Engineer: The target is the ribonuclease P protein component from a Chloroflexota bacterium: MKRRYRLRKRRDFERLYREGQAYVHPLVVLRVAPNDVGHPRIGITVSRAVGKAVHRNKVKRRLREIMRLRLNQLAPGYDYWLIARPPSAAVSYWALDDAVTSLLQRAGLLYPTFTHEDGHEQHEARA

The starting nanobody, numbered sequentially along its chain: QVQLQESGGGLVQAGGSLRLSCAASGSISGFNNLGWYRQAPGKLRELVAAIIDRGVEAYADSVKGRFTISRDNAKNTVYLQMNSLKAEDTAVYYCNATSYRGGGRYAYWGQGTQVTVSS

Co-folded model of the target and the binder:
Amino acid sequence: MKRRYRLRKRRDFERLYREGQAYVHPLVVLRVAPNDVGHPRIGITVSRAVGKAVHRNKVKRRLREIMRLRLNQLAPGYDYWLIARPPSAAVSYWALDDAVTSLLQRAGLLYPTFTHEDGHEQHEARA
Amino acid sequence: QVQLQESGGGLVQAGGSLRLSCAASGSISGFNNLGWYRQAPGKLRELVAAIIDRGVEAYADSVKGRFTISRDNAKNTVYLQMNSLKAEDTAVYYCNATSYRGGGRYAYWGQGTQVTVSS
Repeated sequence: MKRRYRLRKRRDFERLYREGQAYVHPLVVLRVAPNDVGHPRIGITVSRAVGKAVHRNKVKRRLREIMRLRLNQLAPGYDYWLIARPPSAAVSYWALDDAVTSLLQRAGLLYPTFTHEDGHEQHEARA
Repeated sequence: QVQLQESGGGLVQAGGSLRLSCAASGSISGFNNLGWYRQAPGKLRELVAAIIDRGVEAYADSVKGRFTISRDNAKNTVYLQMNSLKAEDTAVYYCNATSYRGGGRYAYWGQGTQVTVSS
């Protein structure tokens, strides 16, 4: 992910904590707030409560990749902060991706992909 | 195609218990994820409890310690045991099953069952 799309400054995370809208999933929390730079900026936190460093680094890499693949579908002008929760280290990439997609949809900040609503089956357009 | 049917909803007194069942028309042992979601009027659907990747149990913070997800592969049924029910648990509850096949993600939903918690 290009540096311009990374949220890195402590002050920006503090603003998201105080002022951001939070959306909670058992695997991941999303905090979002408008920004003044006009494009998405993504921050990822994986606390020590998730597990050992190797597991935390794997979760962080996966969440970064999930957001990188969605950059063109994210509403511009927002900061996005993903906070991994302890169960996230024990699940597959696809389960993390489902969680993140759910949070972005609840926030209204994901541009629609083609999704067929069959009462029994859904297909994602692509990853 | 697998069809999912929820049952066990209804009106229950606050502090009471209810057990939801989700019967599948086919095997549930092949699904990657099995879960319960809920939607209250005017709110978005939210995850309540899930068995993720065939074994990792996850719960919404609001239900931890009160709700338990389980499954019976022989009966192709997923359960949600709901204890110490509160008015805020009032919602339509949906069963969901997800599989990953051939590079695709397939999700199956039931039609939902109403749970109403009265004071």

Analyst: All structures and outcomes here are a structural model's predictions, plausible but unverified by measurement.

Engineer: Could R105D+A107T boost binding to the target?

Analyst: No, predicted binding falls sharply, and the model cannot place the variant reliably. In the parent, R105 in CDR3 forms a salt bridge with target D98, while A107 has no stable contact. Aspartate would set one negative charge against another, a likely cause, though the two substitutions are not separated.

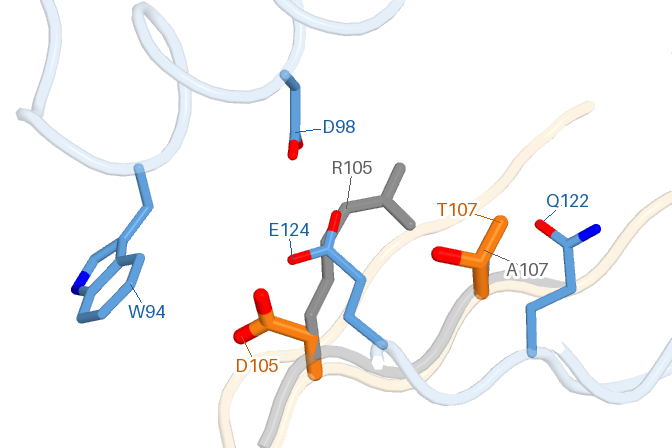
R105D+A107T laid onto the parent's pose near target W94 and D98, with old side chains gray, new ones orange and target residues blue. Only one of the repeated predictions is pictured each time, with dashes for its possible hydrogen bonds; the text goes by what most predictions agree on, which may be fewer bonds.

Engineer: Does G55R+G104R represent an improvement in binding?

Analyst: Yes, a predicted improvement, and it becomes the parent. Neither glycine holds a steady contact. Now R55 in CDR2 hydrogen-bonds to the backbone of target A90, and R104 in CDR3 forms a salt bridge with target E121. The pose shifts and binder Y106 loses target H123, but the added polar contacts may outweigh that.

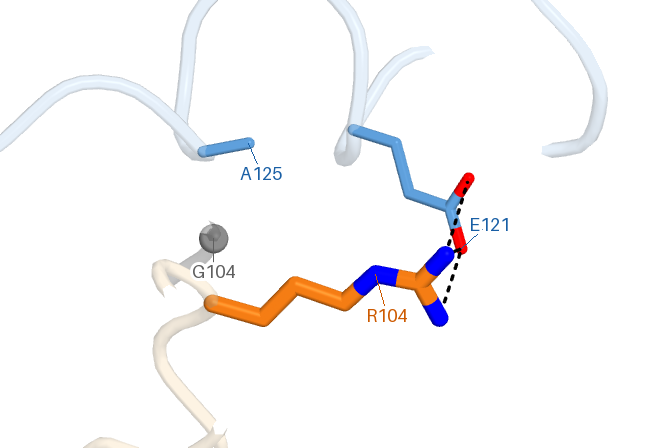
G104R with target E121 and A125.

Engineer: Does N33T+Y59F sacrifice binding strength?

Analyst: No, predicted strength improves, and both substitutions carry forward. In CDR1, N33 grazes target D98, whereas threonine makes no lasting contact. In CDR2, either ring at 59 only brushes target P26. The pose moves, but these contacts do not explain the gain.

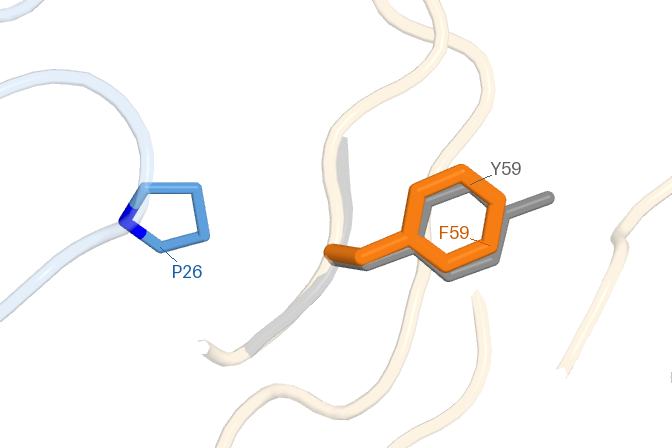
Y59F beside target P26.

Engineer: Could V56M+T98Y weaken the interaction?

Analyst: Yes, it likely weakens it greatly, leaving no dependable pose. The parent's V56 in CDR2 rests against target A90 and V91, and its T98 in CDR3 just reaches the target's D98. Both replacements are larger and might crowd the interface, but either could be responsible.

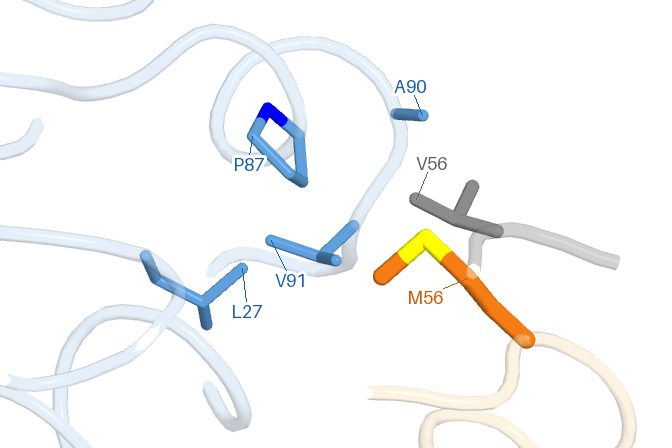
V56M among target L27, P87, A90 and V91.

Engineer: Would Y100I+R105K bind any differently from the parent?

Analyst: Yes, more weakly in the prediction. Y100 in CDR3 lies against target W94 and D98 and hydrogen-bonds to D98. In the shifted pose, isoleucine keeps only the W94 contact, while K105 preserves arginine's packing and salt bridge with D98. That points toward the missing tyrosine, though lysine may share the cost.

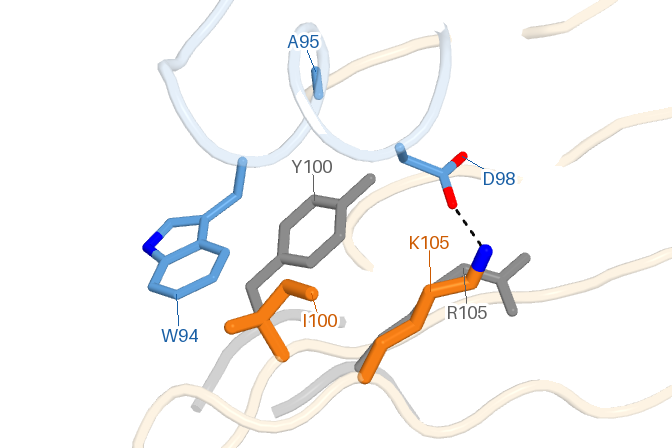
Y100I+R105K with target W94, A95 and D98.

Engineer: Does F59Y+T98I weaken or strengthen binding?

Analyst: Neither; predicted binding is steady, so the parent stays. The pose adjusts, but binder position 59 still skims target P26, and isoleucine touches target D98 as lightly as threonine does.

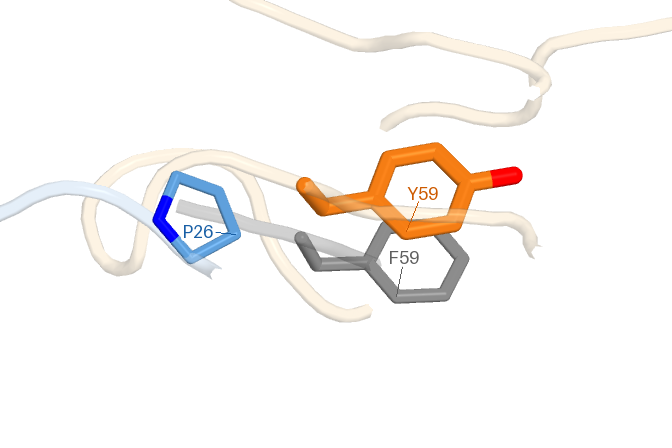
F59Y next to target P26.

Engineer: Could V56W+G103D boost binding?

Analyst: No, binding likely stays level, and the parent is kept. Tryptophan loosens valine's contact with target A90 and V91, while D103 in CDR3 presses on target W94, which glycine only grazes. As the pose shifts, binder T33 and T98 gain hydrogen bonds to target D98, and T98 packs against it. However, Y100 loses its hydrogen bond and R105 its packing there, and I52 leaves target V91. The gains and losses seem to cancel.

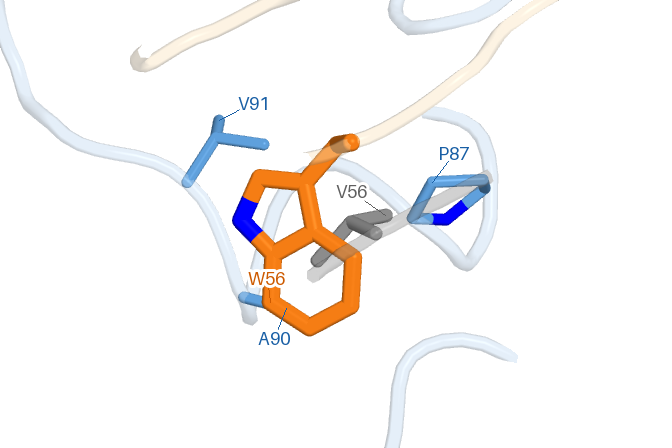
V56W with target P87, A90 and V91.

Engineer: Is F59E+T98N an improvement?

Analyst: No, a large predicted regression, with no trustworthy pose. The parent's F59 and T98 only brush target P26 and D98, so lost contacts explain little. Replacing a ring with a charge, or a β-branched residue with asparagine, might disturb the nanobody's local structure, but that is conjecture.

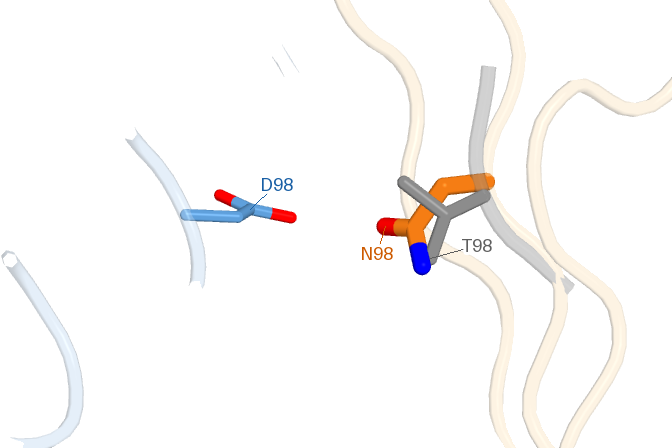
T98N laid onto the parent's pose near target D98.

Engineer: Does I52L+A58W sacrifice binding strength?

Analyst: Yes, a great deal is expected to go, and the model finds no convincing placement. In the parent's CDR2, I52 nestles against target L27 and V91, and A58 against P26. Leucine stays hydrophobic but branches differently, while tryptophan adds considerable bulk. Either may spoil the fit against this nonpolar patch.

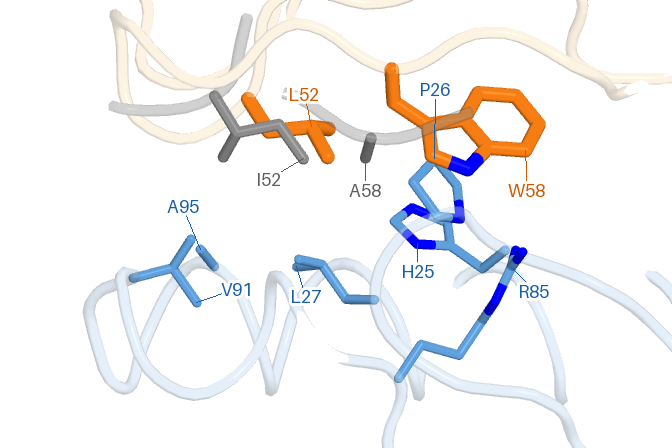
I52L+A58W with target H25, P26, L27 and V91.

Engineer: Could D53L+A58S weaken the interaction?

Analyst: Yes, likely severely, and the pose becomes uncertain. The parent's D53 in CDR2 sits against target S92, hydrogen-bonding to both its backbone and its side chain. Leucine's side chain can make neither bond, and serine brings a polar group to the nonpolar contact with target P26. Both could contribute.

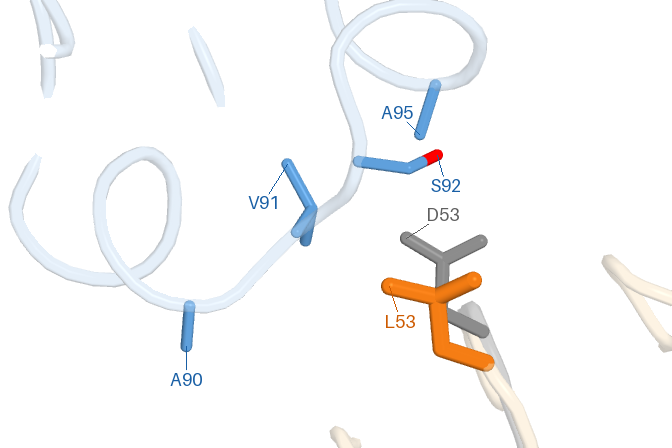
D53L laid onto the parent's pose near target V91 and S92.

Engineer: Would I52G+D53Y bind any differently from the parent?

Analyst: Yes, far more weakly by prediction, with no reliable pose. Glycine removes the side chain that covers target L27 and V91. Tyrosine can hydrogen-bond, but it is probably too long to reproduce aspartate's close grip on target S92.

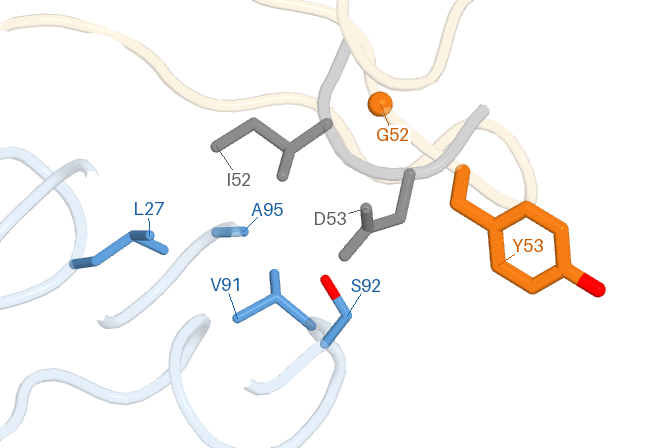
I52G+D53Y laid onto the parent's pose near target L27, V91 and S92.

Engineer: Does Y100Q+G103E weaken or strengthen binding?

Analyst: It is predicted to weaken it. Glutamine still meets target W94 but loses tyrosine's packing and hydrogen bond with target D98, and E103 gives up glycine's faint touch on W94. In the altered pose, binder R105 stops packing against D98 and gains a salt bridge with target D97, but comes near the like-charged target R70. A looser hold on D98 plausibly explains the decline.

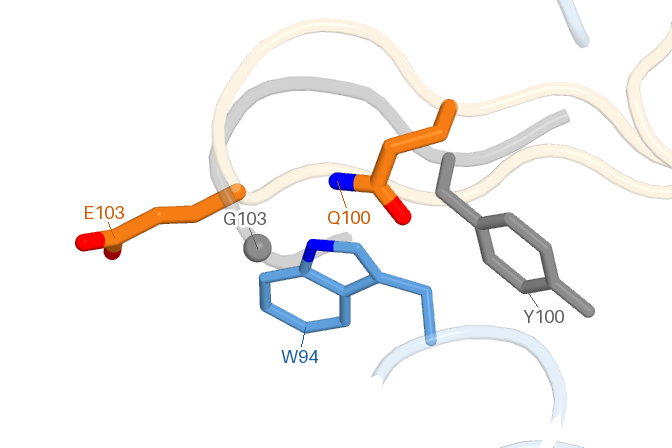
Y100Q+G103E beside target W94, with the parent laid onto the new pose.

Engineer: Could A58V+T98I boost binding?

Analyst: Yes, it likely does, and this becomes the parent. The pose shifts, and valine keeps alanine's contact with target P26 while also reaching P87, so a little more hydrophobic bulk appears to suit these prolines. I98 still only grazes target D98. Since T98I also appears in the level round with F59Y, valine is the likelier contributor, though it is never tested alone.

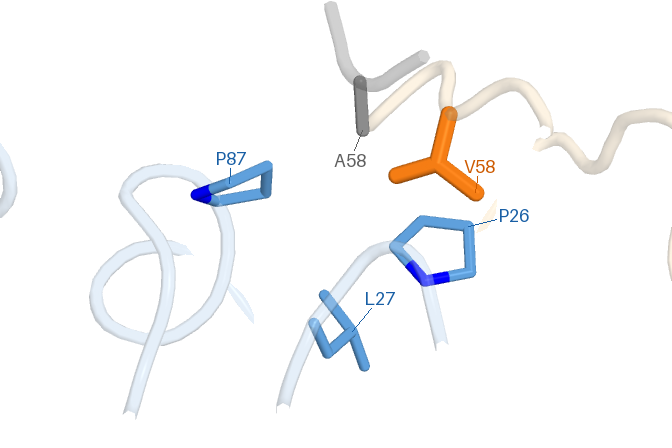
A58V with target P26, L27 and P87.

Engineer: Does Y100T+R105N represent an improvement?

Analyst: No, a large computed regression. Threonine retains only the contact with target W94, and asparagine trades arginine's salt bridge for a hydrogen bond to the W94 backbone. Both positions thus let go of target D98, probably the main cost. The changed pose also brings framework K64 near target R85, another positive charge.

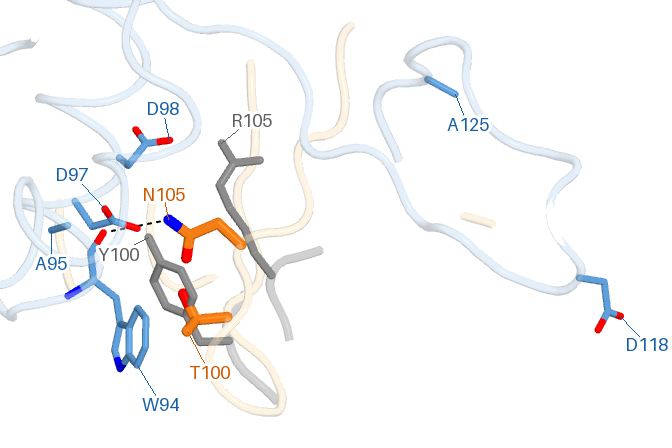
Y100T+R105N with target W94, A95, D97 and D98.

Engineer: Does I52D+D53T sacrifice binding strength?

Analyst: Yes, predicted strength drops steeply, and no pose is credible. Aspartate at 52 would put a charge against the hydrophobic target L27 and V91. Threonine at 53 lacks the carboxylate that bonds to target S92 in the parent. Either change could undermine the CDR2 contact.

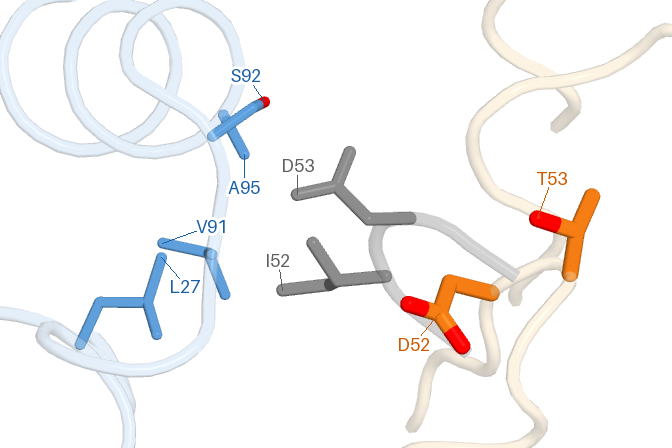
I52D+D53T laid onto the parent's pose near target L27, V91 and S92.

Engineer: Which design comes out best overall?

Analyst: The one carrying N33T+G55R+A58V+Y59F+T98I+G104R, which has a confidently modelled interface and is predicted to bind far better than the start: QVQLQESGGGLVQAGGSLRLSCAASGSISGFNTLGWYRQAPGKLRELVAAIIDRRVEVFADSVKGRFTISRDNAKNTVYLQMNSLKAEDTAVYYCNAISYRGGRRYAYWGQGTQVTVSS

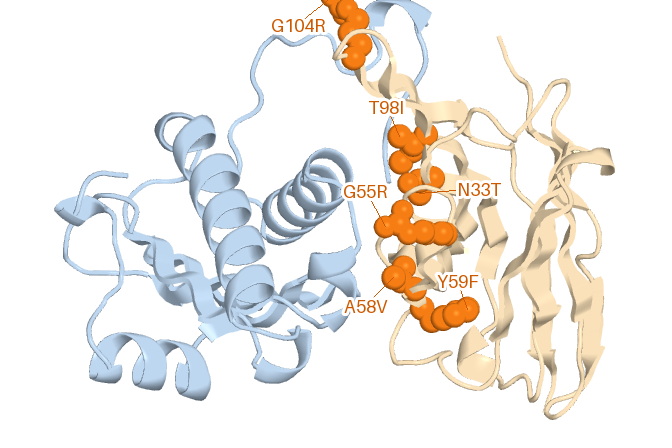
The whole final complex, with the target pale blue, the binder pale orange and side chains that differ from the start as orange spheres.

Engineer: What does this target want from a binder?

Analyst: The predictions favor compact hydrophobic side chains against its nonpolar patch: binder I52 on target L27 and V91, V56 on A90 and V91, and V58 on P26 and P87. Framework L47 adds contact with target H25 and P26. Around that patch they favor matched polar partners, with binder D53 bonding to target S92, R55 to the A90 backbone, and D61 pairing with R85.

In CDR3, they favor tyrosine at 100, whose ring and hydroxyl can serve target W94 and D98 together, and a positive charge at 105 facing D98. Binder R104 arrives in an improving round, but its salt bridge is not among the final contacts, where binder Y108 rests against target E121.

Because the substitutions come in pairs, individual blame is uncertain. Still, the predictions argue against replacing the binder's I52, D53 or Y100, removing the positive charge at 105, or putting a very bulky or polar side chain at 58.